The target was the toxin-antitoxin biofilm protein TabA from Pseudomonadota.

Target sequence: MFVGHIDRFPAQSYLAPKLLAAMKTAFSRIQDLPADFSSSVEIDGKDFFFNIQQETCTPAEHKLAEIHHNYVDVHLVLDGQEQIGVSSQPLEITDDSKKEFDLYFGPLQDEDFITLKQGDFAIFFPHEIHKPLSTYGELTRVKKAIIKIAIDIL

Starting minibinder: SHYFEEFQRANKRMNEIKEEYLAKLEELAEGLSKEDRREAEIEFYYLANNYRSEFYYVQQRGDAEGLEIAEELLEELEEAFEDLLEEVREKRQ

Computed backbone of the complex, before any changes:
Amino acid sequence: MFVGHIDRFPAQSYLAPKLLAAMKTAFSRIQDLPADFSSSVEIDGKDFFFNIQQETCTPAEHKLAEIHHNYVDVHLVLDGQEQIGVSSQPLEITDDSKKEFDLYFGPLQDEDFITLKQGDFAIFFPHEIHKPLSTYGELTRVKKAIIKIAIDIL
Amino acid sequence: SHYFEEFQRANKRMNEIKEEYLAKLEELAEGLSKEDRREAEIEFYYLANNYRSEFYYVQQRGDAEGLEIAEELLEELEEAFEDLLEEVREKRQ
Repeated sequence: MFVGHIDRFPAQSYLAPKLLAAMKTAFSRIQDLPADFSSSVEIDGKDFFFNIQQETCTPAEHKLAEIHHNYVDVHLVLDGQEQIGVSSQPLEITDDSKKEFDLYFGPLQDEDFITLKQGDFAIFFPHEIHKPLSTYGELTRVKKAIIKIAIDIL
Repeated sequence: SHYFEEFQRANKRMNEIKEEYLAKLEELAEGLSKEDRREAEIEFYYLANNYRSEFYYVQQRGDAEGLEIAEELLEELEEAFEDLLEEVREKRQ
């Protein structure tokens, strides 16, 4: 897991060069979008794409956590706030019904969390536990990009 | 990628459904306690977030079958919101 801010990117010189290049490309494309854009953009088919969405973050205690096997996730907050549950503990997978989309879910309780505000991003590598669109306090609104990068192109 | 515009229209329709049902929920929730209103709001956004999440992974198919499933998700979301509104109406009694 890596947490940074778009205004200080690419100050993270220790990230892999192909990942940095992919992130630069995605951030540039996102900055060029209309303010009311809310859909998906393919940069390289299923290997490299992002989704833009506006949601209300809900209490984390009722949610399963997720992992991916074949994608790096980059979560960028464009407006508002998101909290994301995180853990270094083992995750027992109890729902793999969506594995064709690289999604695996399991229960997580008493997890730590990160708070992302406008311009903050978090990188979740394969097998890293995250519980997105969460709040550990009040309901909050977020506009965010979720960038998906297949490990096969990195 | 062949169905990009169709998926964009379905995603826009999902936003419209969410806005329509949020307005209905807010009106009905005026008759509830603060606690019951908060619980109804949490359930509303939980449903909206889950259906949006499923919409995006279905969009990864990028084909006609994926679009059919996405359109079914819109109908299911409306049904889930109608069920929530009925629960709220019962609590107002």

All structures and binding changes described here were predicted by computation, not measured.

## Variant 1: positions 18 and 54

The binder received asparagine in place of Lys18, which had formed a salt bridge with target Glu55, and aspartate in place of Glu54, which had rested against target Lys98. The pair was predicted to be deleterious. Asp54 gained a salt bridge to target Lys98, but Asn18 made no lasting contact and binder Arg61 left target Phe101. These losses probably outweighed the new bridge.

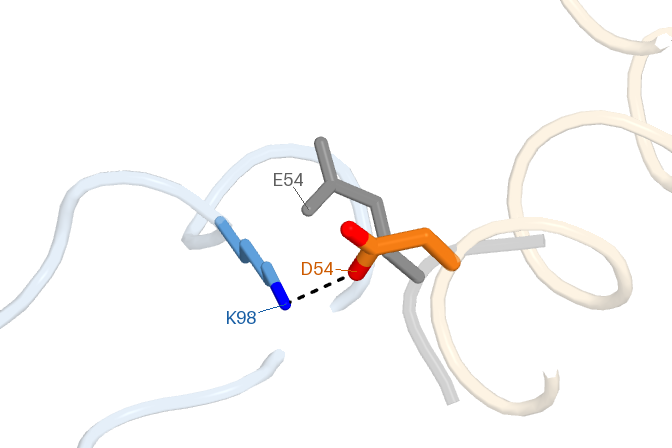
Aspartate (orange) in place of Glu54 (gray), beside target Lys98 (blue). Dashes in these pictures mark polar contacts in a single prediction; the description keeps to bonds found in a majority of the models.

## Variant 2: positions 4 and 60

Arginine went in place of Phe4, which had grazed target Ser40, and alanine in place of Gln60, which had lain against target Phe49 and Phe101. The calculation disfavored this variant. Arg4 found no stable partner, and Ala60 only brushed target Lys46, apparently too short to cover the aromatic rings.

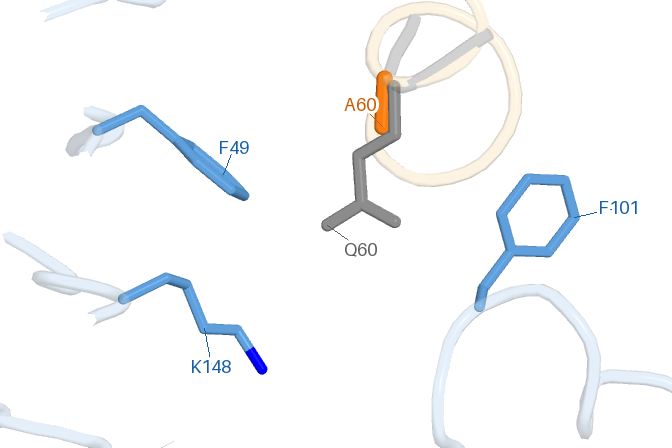
Alanine in place of Gln60, with target Phe49 and Phe101.

## Variant 3: positions 1, 4, 11 and 52

This variant had aspartate in place of Ser1, tyrosine in place of Phe4, leucine in place of Asn11 and glutamate in place of Arg52. The first two positions had skimmed target Glu42 and Ser40, Asn11 had hydrogen-bonded to the target's Ser38 backbone, and Arg52 had paired with target Glu55. A large predicted loss followed. Glu52 set a negative charge beside target Glu55, which also lost its bridge to binder Lys18, so repulsion was a likely contributor. Leucine's side chain could not replace the hydrogen bond.

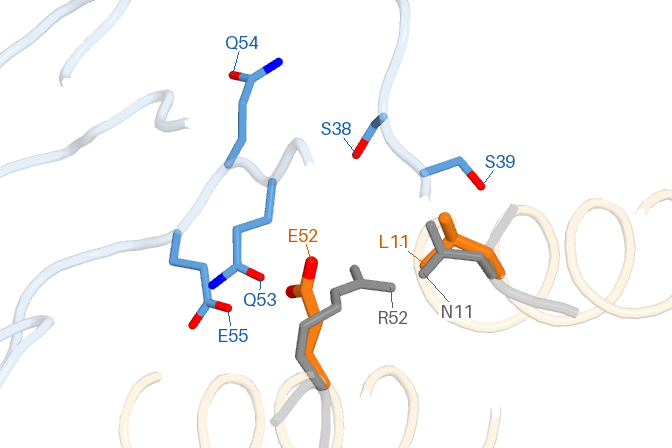
Glutamate in place of Arg52 and leucine in place of Asn11, with target Glu55 and Ser38.

## Variant 4: positions 42 and 59

Tryptophan was put in place of Ile42, which had nestled against target Pro59 and Leu139, and tyrosine in place of Gln59, which had brushed target Ser39 and Ser40. The variant was predicted to bind much more weakly. Trp42 met target Thr58, Pro59 and His62 but left Leu139, while Tyr59 hydrogen-bonded to target Glu42. Despite the added contacts, the bulky rings may have fitted poorly.

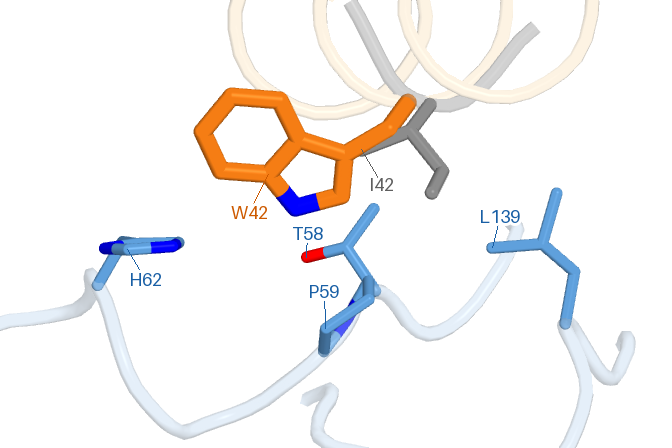
Tryptophan in place of Ile42, with target Thr58, Pro59, His62 and Leu139.

## Variant 5: positions 4, 50, 57 and 60

The substitutions were histidine in place of Phe4, glutamine in place of Asn50, alanine in place of Tyr57 and threonine in place of Gln60. Phe4 and Asn50 had made little or no contact; Tyr57 had covered target Phe101 and Leu103, and Gln60 target Phe49 and Phe101. The set was predicted to be beneficial and became the parent sequence.

His4 hydrogen-bonded to the target's Ser40 backbone, which a phenyl ring cannot do. Ala57 kept both partners, Thr60 kept target Phe49, and Gln50 stayed free. Binder Val58 and Gln59 now engaged target Phe101 and Ser40, respectively. Smaller side chains perhaps let the second helix settle closer, though no single substitution could be credited.

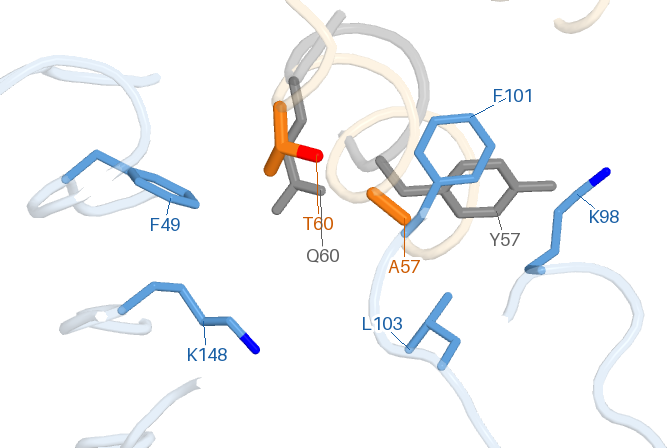
Alanine in place of Tyr57 and threonine in place of Gln60, with target Phe49, Phe101 and Leu103.

## Variant 6: positions 8, 45, 54 and 57

Aspartate went in place of both Gln8 and Glu54, valine in place of Tyr45 and serine in place of Ala57. In that order, the old residues had contacted the target's Ser40 backbone, Lys98, Thr56, and Phe101 with Leu103. The calculation strongly disfavored the combination. The binder could not be placed reliably on the target, leaving no contacts to explain why.

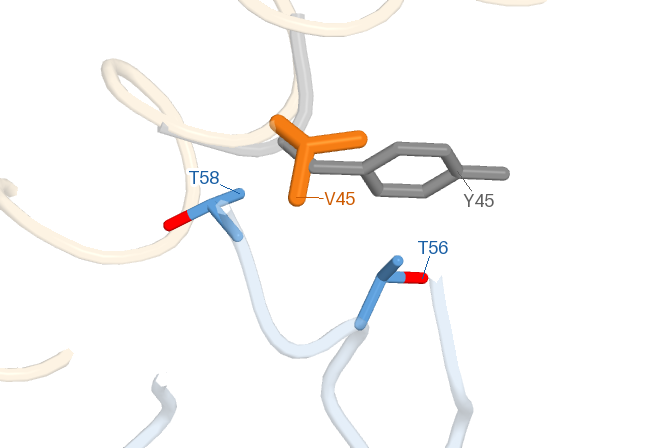
Valine in place of Tyr45, with target Thr56 and Thr58.

## Variant 7: positions 1, 54, 58 and 61

The binder took asparagine in place of Ser1, lysine in place of Glu54, glycine in place of Val58 and tyrosine in place of Arg61. Ser1 had hydrogen-bonded to target Glu42 and Glu54 had touched target Lys98; the other two had met target Phe101, with Arg61 also bridging to target Glu100. The predicted loss was large. Asn1 disengaged, Lys54 and Gly58 merely grazed target Phe101, and Tyr61 kept its partners without the salt bridge. Glycine may have cost both packing and helix stability.

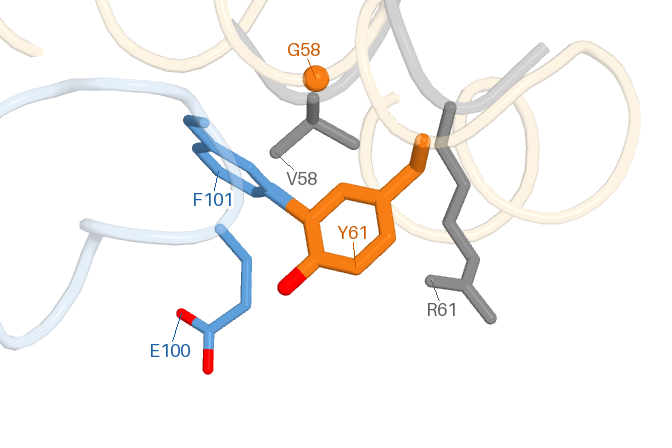
Tyrosine in place of Arg61 and glycine in place of Val58, with target Glu100 and Phe101.

## Variant 8: positions 15 and 69

Serine stood in place of Asn15, which had skimmed target Ser38, and valine in place of Ile69, which had lacked a regular partner. Predicted to bind more tightly, this variant became the parent sequence. Ser15 made no lasting contact, but Val69, on the third helix, reached target Phe101. Binder Gln59 gained target Phe49 and Asn51, and binder Thr60 gained target Tyr71, while the binder's Asn11 hydrogen bond and Arg61 salt bridge disappeared. Such scattered changes suggested a shift in how the binder sat.

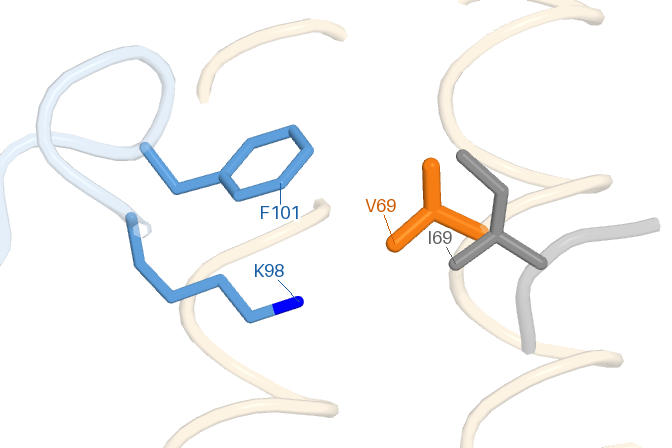
Valine in place of Ile69, with target Lys98 and Phe101.

## Variant 9: positions 45 and 57

Arginine went in place of Tyr45, a neighbor of target Thr56, and tyrosine in place of Ala57, which had touched target Leu103. The pair was predicted to be strongly deleterious, and no dependable bound structure emerged. Since the starting design had accommodated Tyr57, losing the ring at position 45, as in variant 6, was a plausible cause.

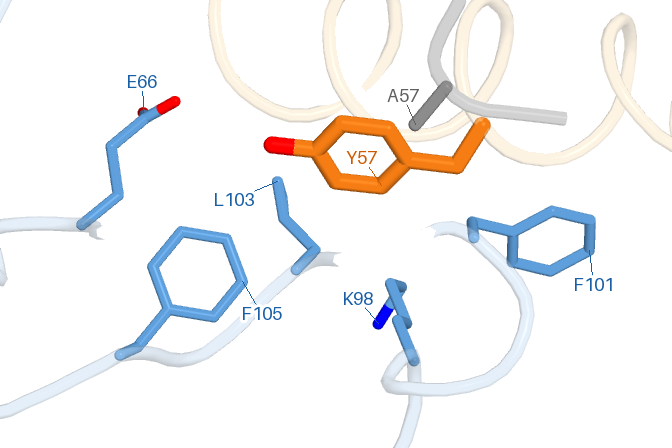
Tyrosine in place of Ala57, with target Lys98, Phe101 and Leu103.

## Variant 10: positions 54, 56, 59 and 61

This variant carried arginine in place of both Glu54 and Gln59, tryptophan in place of Tyr56 and glutamine in place of Arg61. Glu54 had contacted target Lys98; Gln59, target Ser40, Phe49 and Asn51; Tyr56, target Asn51 and Gln53; and Arg61, target Phe101. The result was a predicted loss. Arg59 bridged to target Glu42 and Trp56 hydrogen-bonded to target Gln53, but Arg54 moved to target Phe105. The new contacts apparently did not make up for those surrendered, including Gln59's hydrogen bonds.

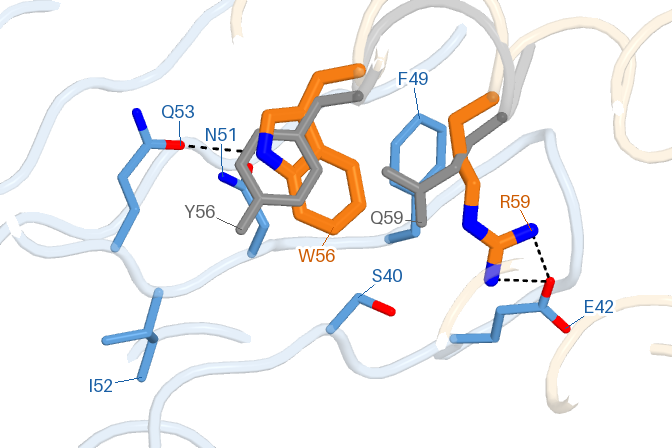
Tryptophan in place of Tyr56 and arginine in place of Gln59, with target Ser40, Glu42, Asn51 and Gln53.

## Variant 11: positions 8 and 54

Phenylalanine was put in place of Gln8, which had hydrogen-bonded to the target's Ser40 backbone, and lysine in place of Glu54, beside target Lys98. Much weaker binding was predicted. Phe8 lay against target Ser39 without that bond, and binder His4 lost its packing. Lys54 left target Lys98, possibly repelled by its like charge.

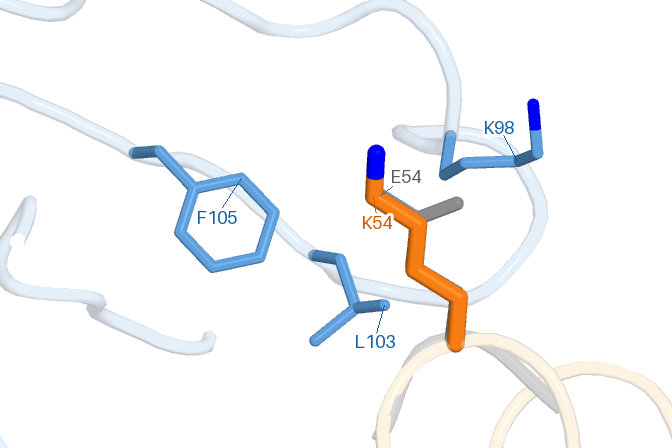
Lysine in place of Glu54, with target Lys98, Leu103 and Phe105.

## Variant 12: positions 11 and 43

Valine went in place of Asn11, which had lightly touched target Ser38 through Ser40, and lysine in place of Glu43, which had no steady partner. The pair was predicted to be neutral. Val11 rested on target Ser39 and Lys43 remained free, suggesting that neither position contributed much.

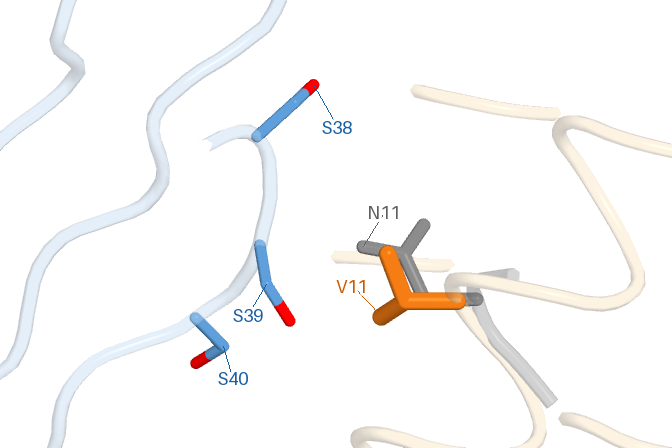
Valine in place of Asn11, with target Ser38, Ser39 and Ser40.

## Variant 13: positions 4 and 42

The binder received leucine in place of His4, which had lain along target Ser40 through Glu42, and proline in place of Ile42, next to target Pro59 and Leu139. This was strongly disfavored by the calculation. Leu4 retained only target Glu42, with no hydrogen bond. Pro42 kept its partners, but proline lacks a backbone NH and may have distorted the helix; farther along it, binder Gln59 and Thr60 lost contacts.

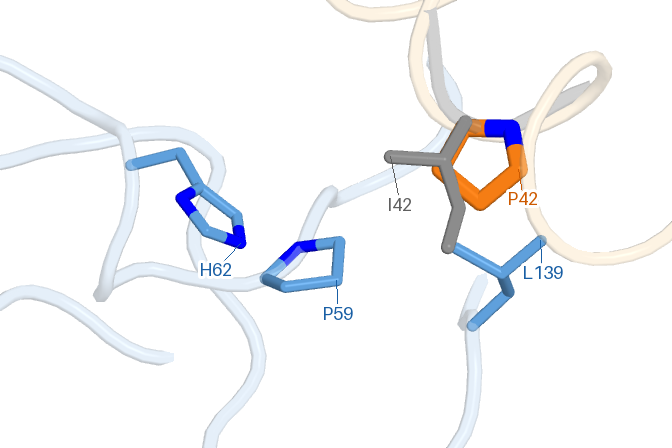
Proline in place of Ile42, with target Pro59, His62 and Leu139.

## Variant 14: positions 4 and 38

Glutamine stood in place of His4, which had bonded to the target's Ser40 backbone, and valine in place of Arg38, which had grazed target Glu138. Predicted binding was essentially unchanged. Val38 lost touch, while Gln4 leaned on target Glu42 and hydrogen-bonded to its backbone. One backbone bond seemingly stood in for another.

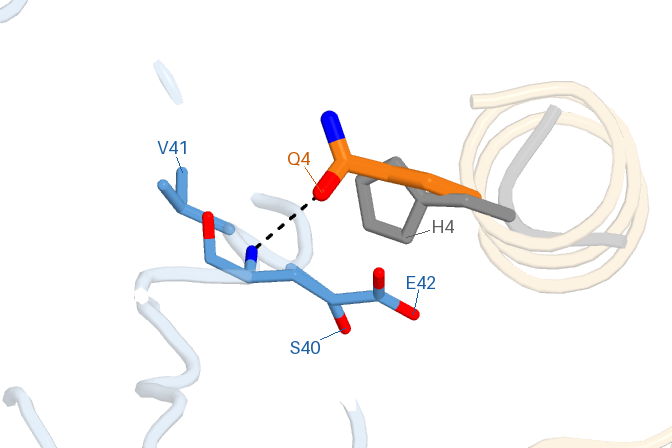
Glutamine in place of His4, with target Ser40, Val41 and Glu42.

## Variant 15: positions 7 and 38

Lysine went in place of Phe7 and glutamate in place of Arg38, residues that had only brushed target Ser40 and Glu138, respectively. The variant was predicted to bind more weakly. Glu38 found no partner. Lys7 formed a salt bridge with target Glu42 but may have displaced binder His4, whose packing on that strand vanished.

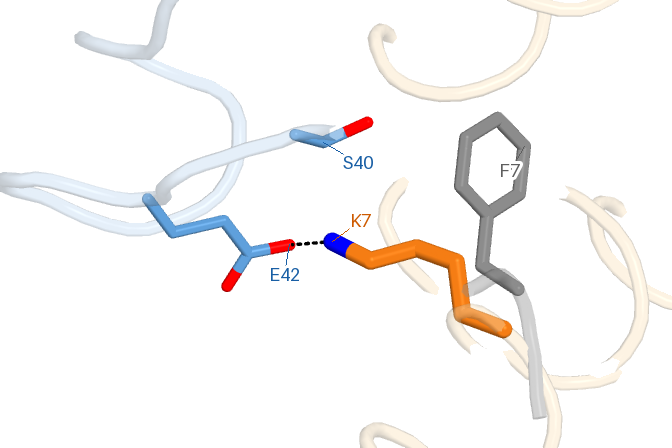
Lysine in place of Phe7, with target Ser40 and Glu42.

## Variant 16: positions 8, 41, 42 and 49

The substitutions were asparagine in place of Gln8, leucine in place of Ile42 and aspartate in place of both Glu41 and Asn49. Gln8 and Asn49 had bonded to the target backbone at Ser40 and Thr56, Ile42 had met target Pro59 and Leu139, and Glu41 had grazed the latter. The calculation showed no clear preference. Asn8 and Leu42 preserved their predecessors' contacts, and Asp49 paired with target Lys63. Binder Tyr46 gained contacts while binder Arg52 lost its salt bridge, so the changes may have balanced.

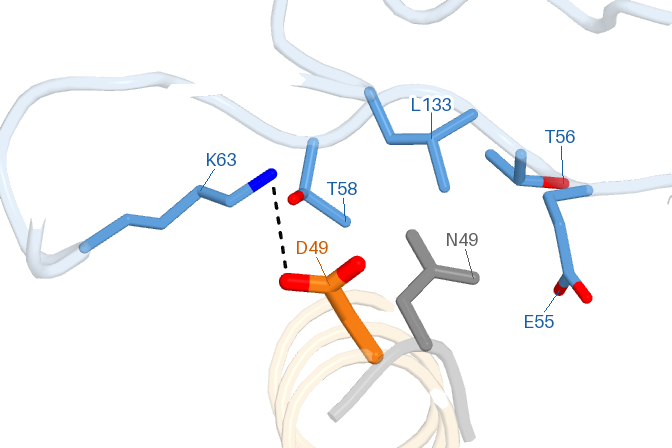
Aspartate in place of Asn49, with target Thr56, Lys63 and Leu133.

## Variant 17: positions 38, 45, 54 and 57

This variant had histidine in place of Arg38, phenylalanine in place of Tyr45, arginine in place of Glu54 and leucine in place of Ala57. The old residues had adjoined target Glu138, Thr56, Lys98 and Leu103, respectively. A large loss was predicted. Phe45 held its contact, and His38 and Leu57 added packing, but Arg54 disengaged and binder His4 lost its packing. Charge reversal at 54 or bulk at 57 may have shifted the binder.

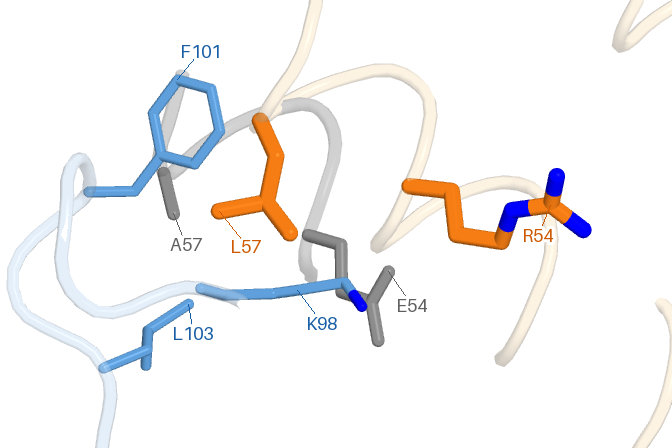
Leucine in place of Ala57 and arginine in place of Glu54, with target Lys98, Phe101 and Leu103.

## Variant 18: positions 8, 41, 59 and 73

Leucine went in place of Gln8, asparagine in place of Glu41, threonine in place of Gln59 and serine in place of Leu73. Both glutamines had hydrogen-bonded to target Ser40, and Gln59 also to target Asn51; the others had skimmed target Leu139 and Lys98. The set was predicted to be strongly deleterious. Leu8 and Thr59 made only glancing contact, and Asn41 and Ser73 disengaged. The missing hydrogen bonds probably mattered, leucine being nonpolar and threonine perhaps too short.

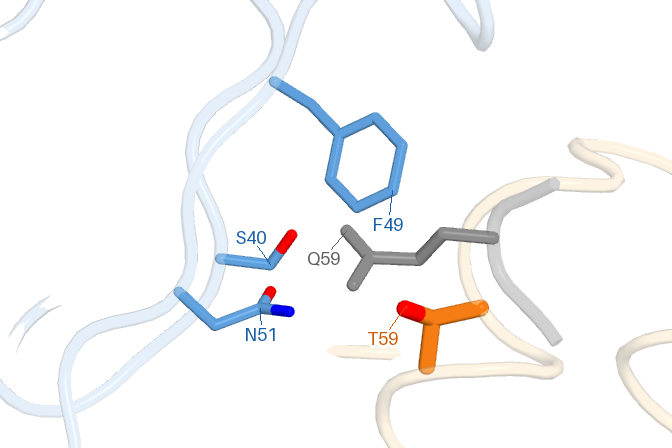
Threonine in place of Gln59, with target Ser40, Phe49 and Asn51.

## What TabA wanted from a binder

The best design by prediction was variant 8, which carried His4, Ser15, Gln50, Ala57, Thr60 and Val69.

Final sequence: SHYHEEFQRANKRMSEIKEEYLAKLEELAEGLSKEDRREAEIEFYYLANQYRSEFYAVQTRGDAEGLEVAEELLEELEEAFEDLLEEVREKRQ

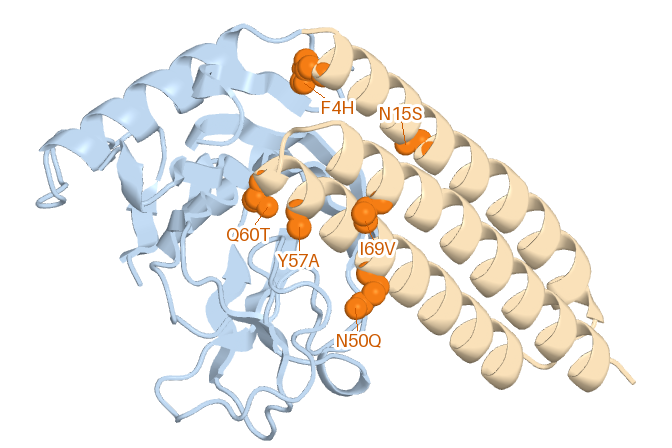
The final complex, with the target pale blue, the binder pale orange and side chains that differ from the start as orange spheres.

The predictions favored hydrogen-bonding side chains facing the target's Ser40 strand: histidine or glutamine at binder position 4, an amide at 8 and glutamine at 59. Compact residues (Ala57, Val58, Thr60 and Val69) suited the surface around target Tyr71, Phe101 and Leu103. Binder Lys18 and Arg52 complemented target Glu55, and binder Tyr56 covered target Asn51 and Gln53. Preferred designs also kept isoleucine or leucine at 42, an aromatic ring at 45 and glutamate at 54.

Because substitutions always came in groups, each preference remained an inference. The calculation disfavored variants with an acid at 52, a positive charge at 54, a nonpolar residue at 8, tryptophan at 42, or proline or glycine within the second helix. Extra salt bridges and larger side chains brought no predicted gain when existing contacts were lost.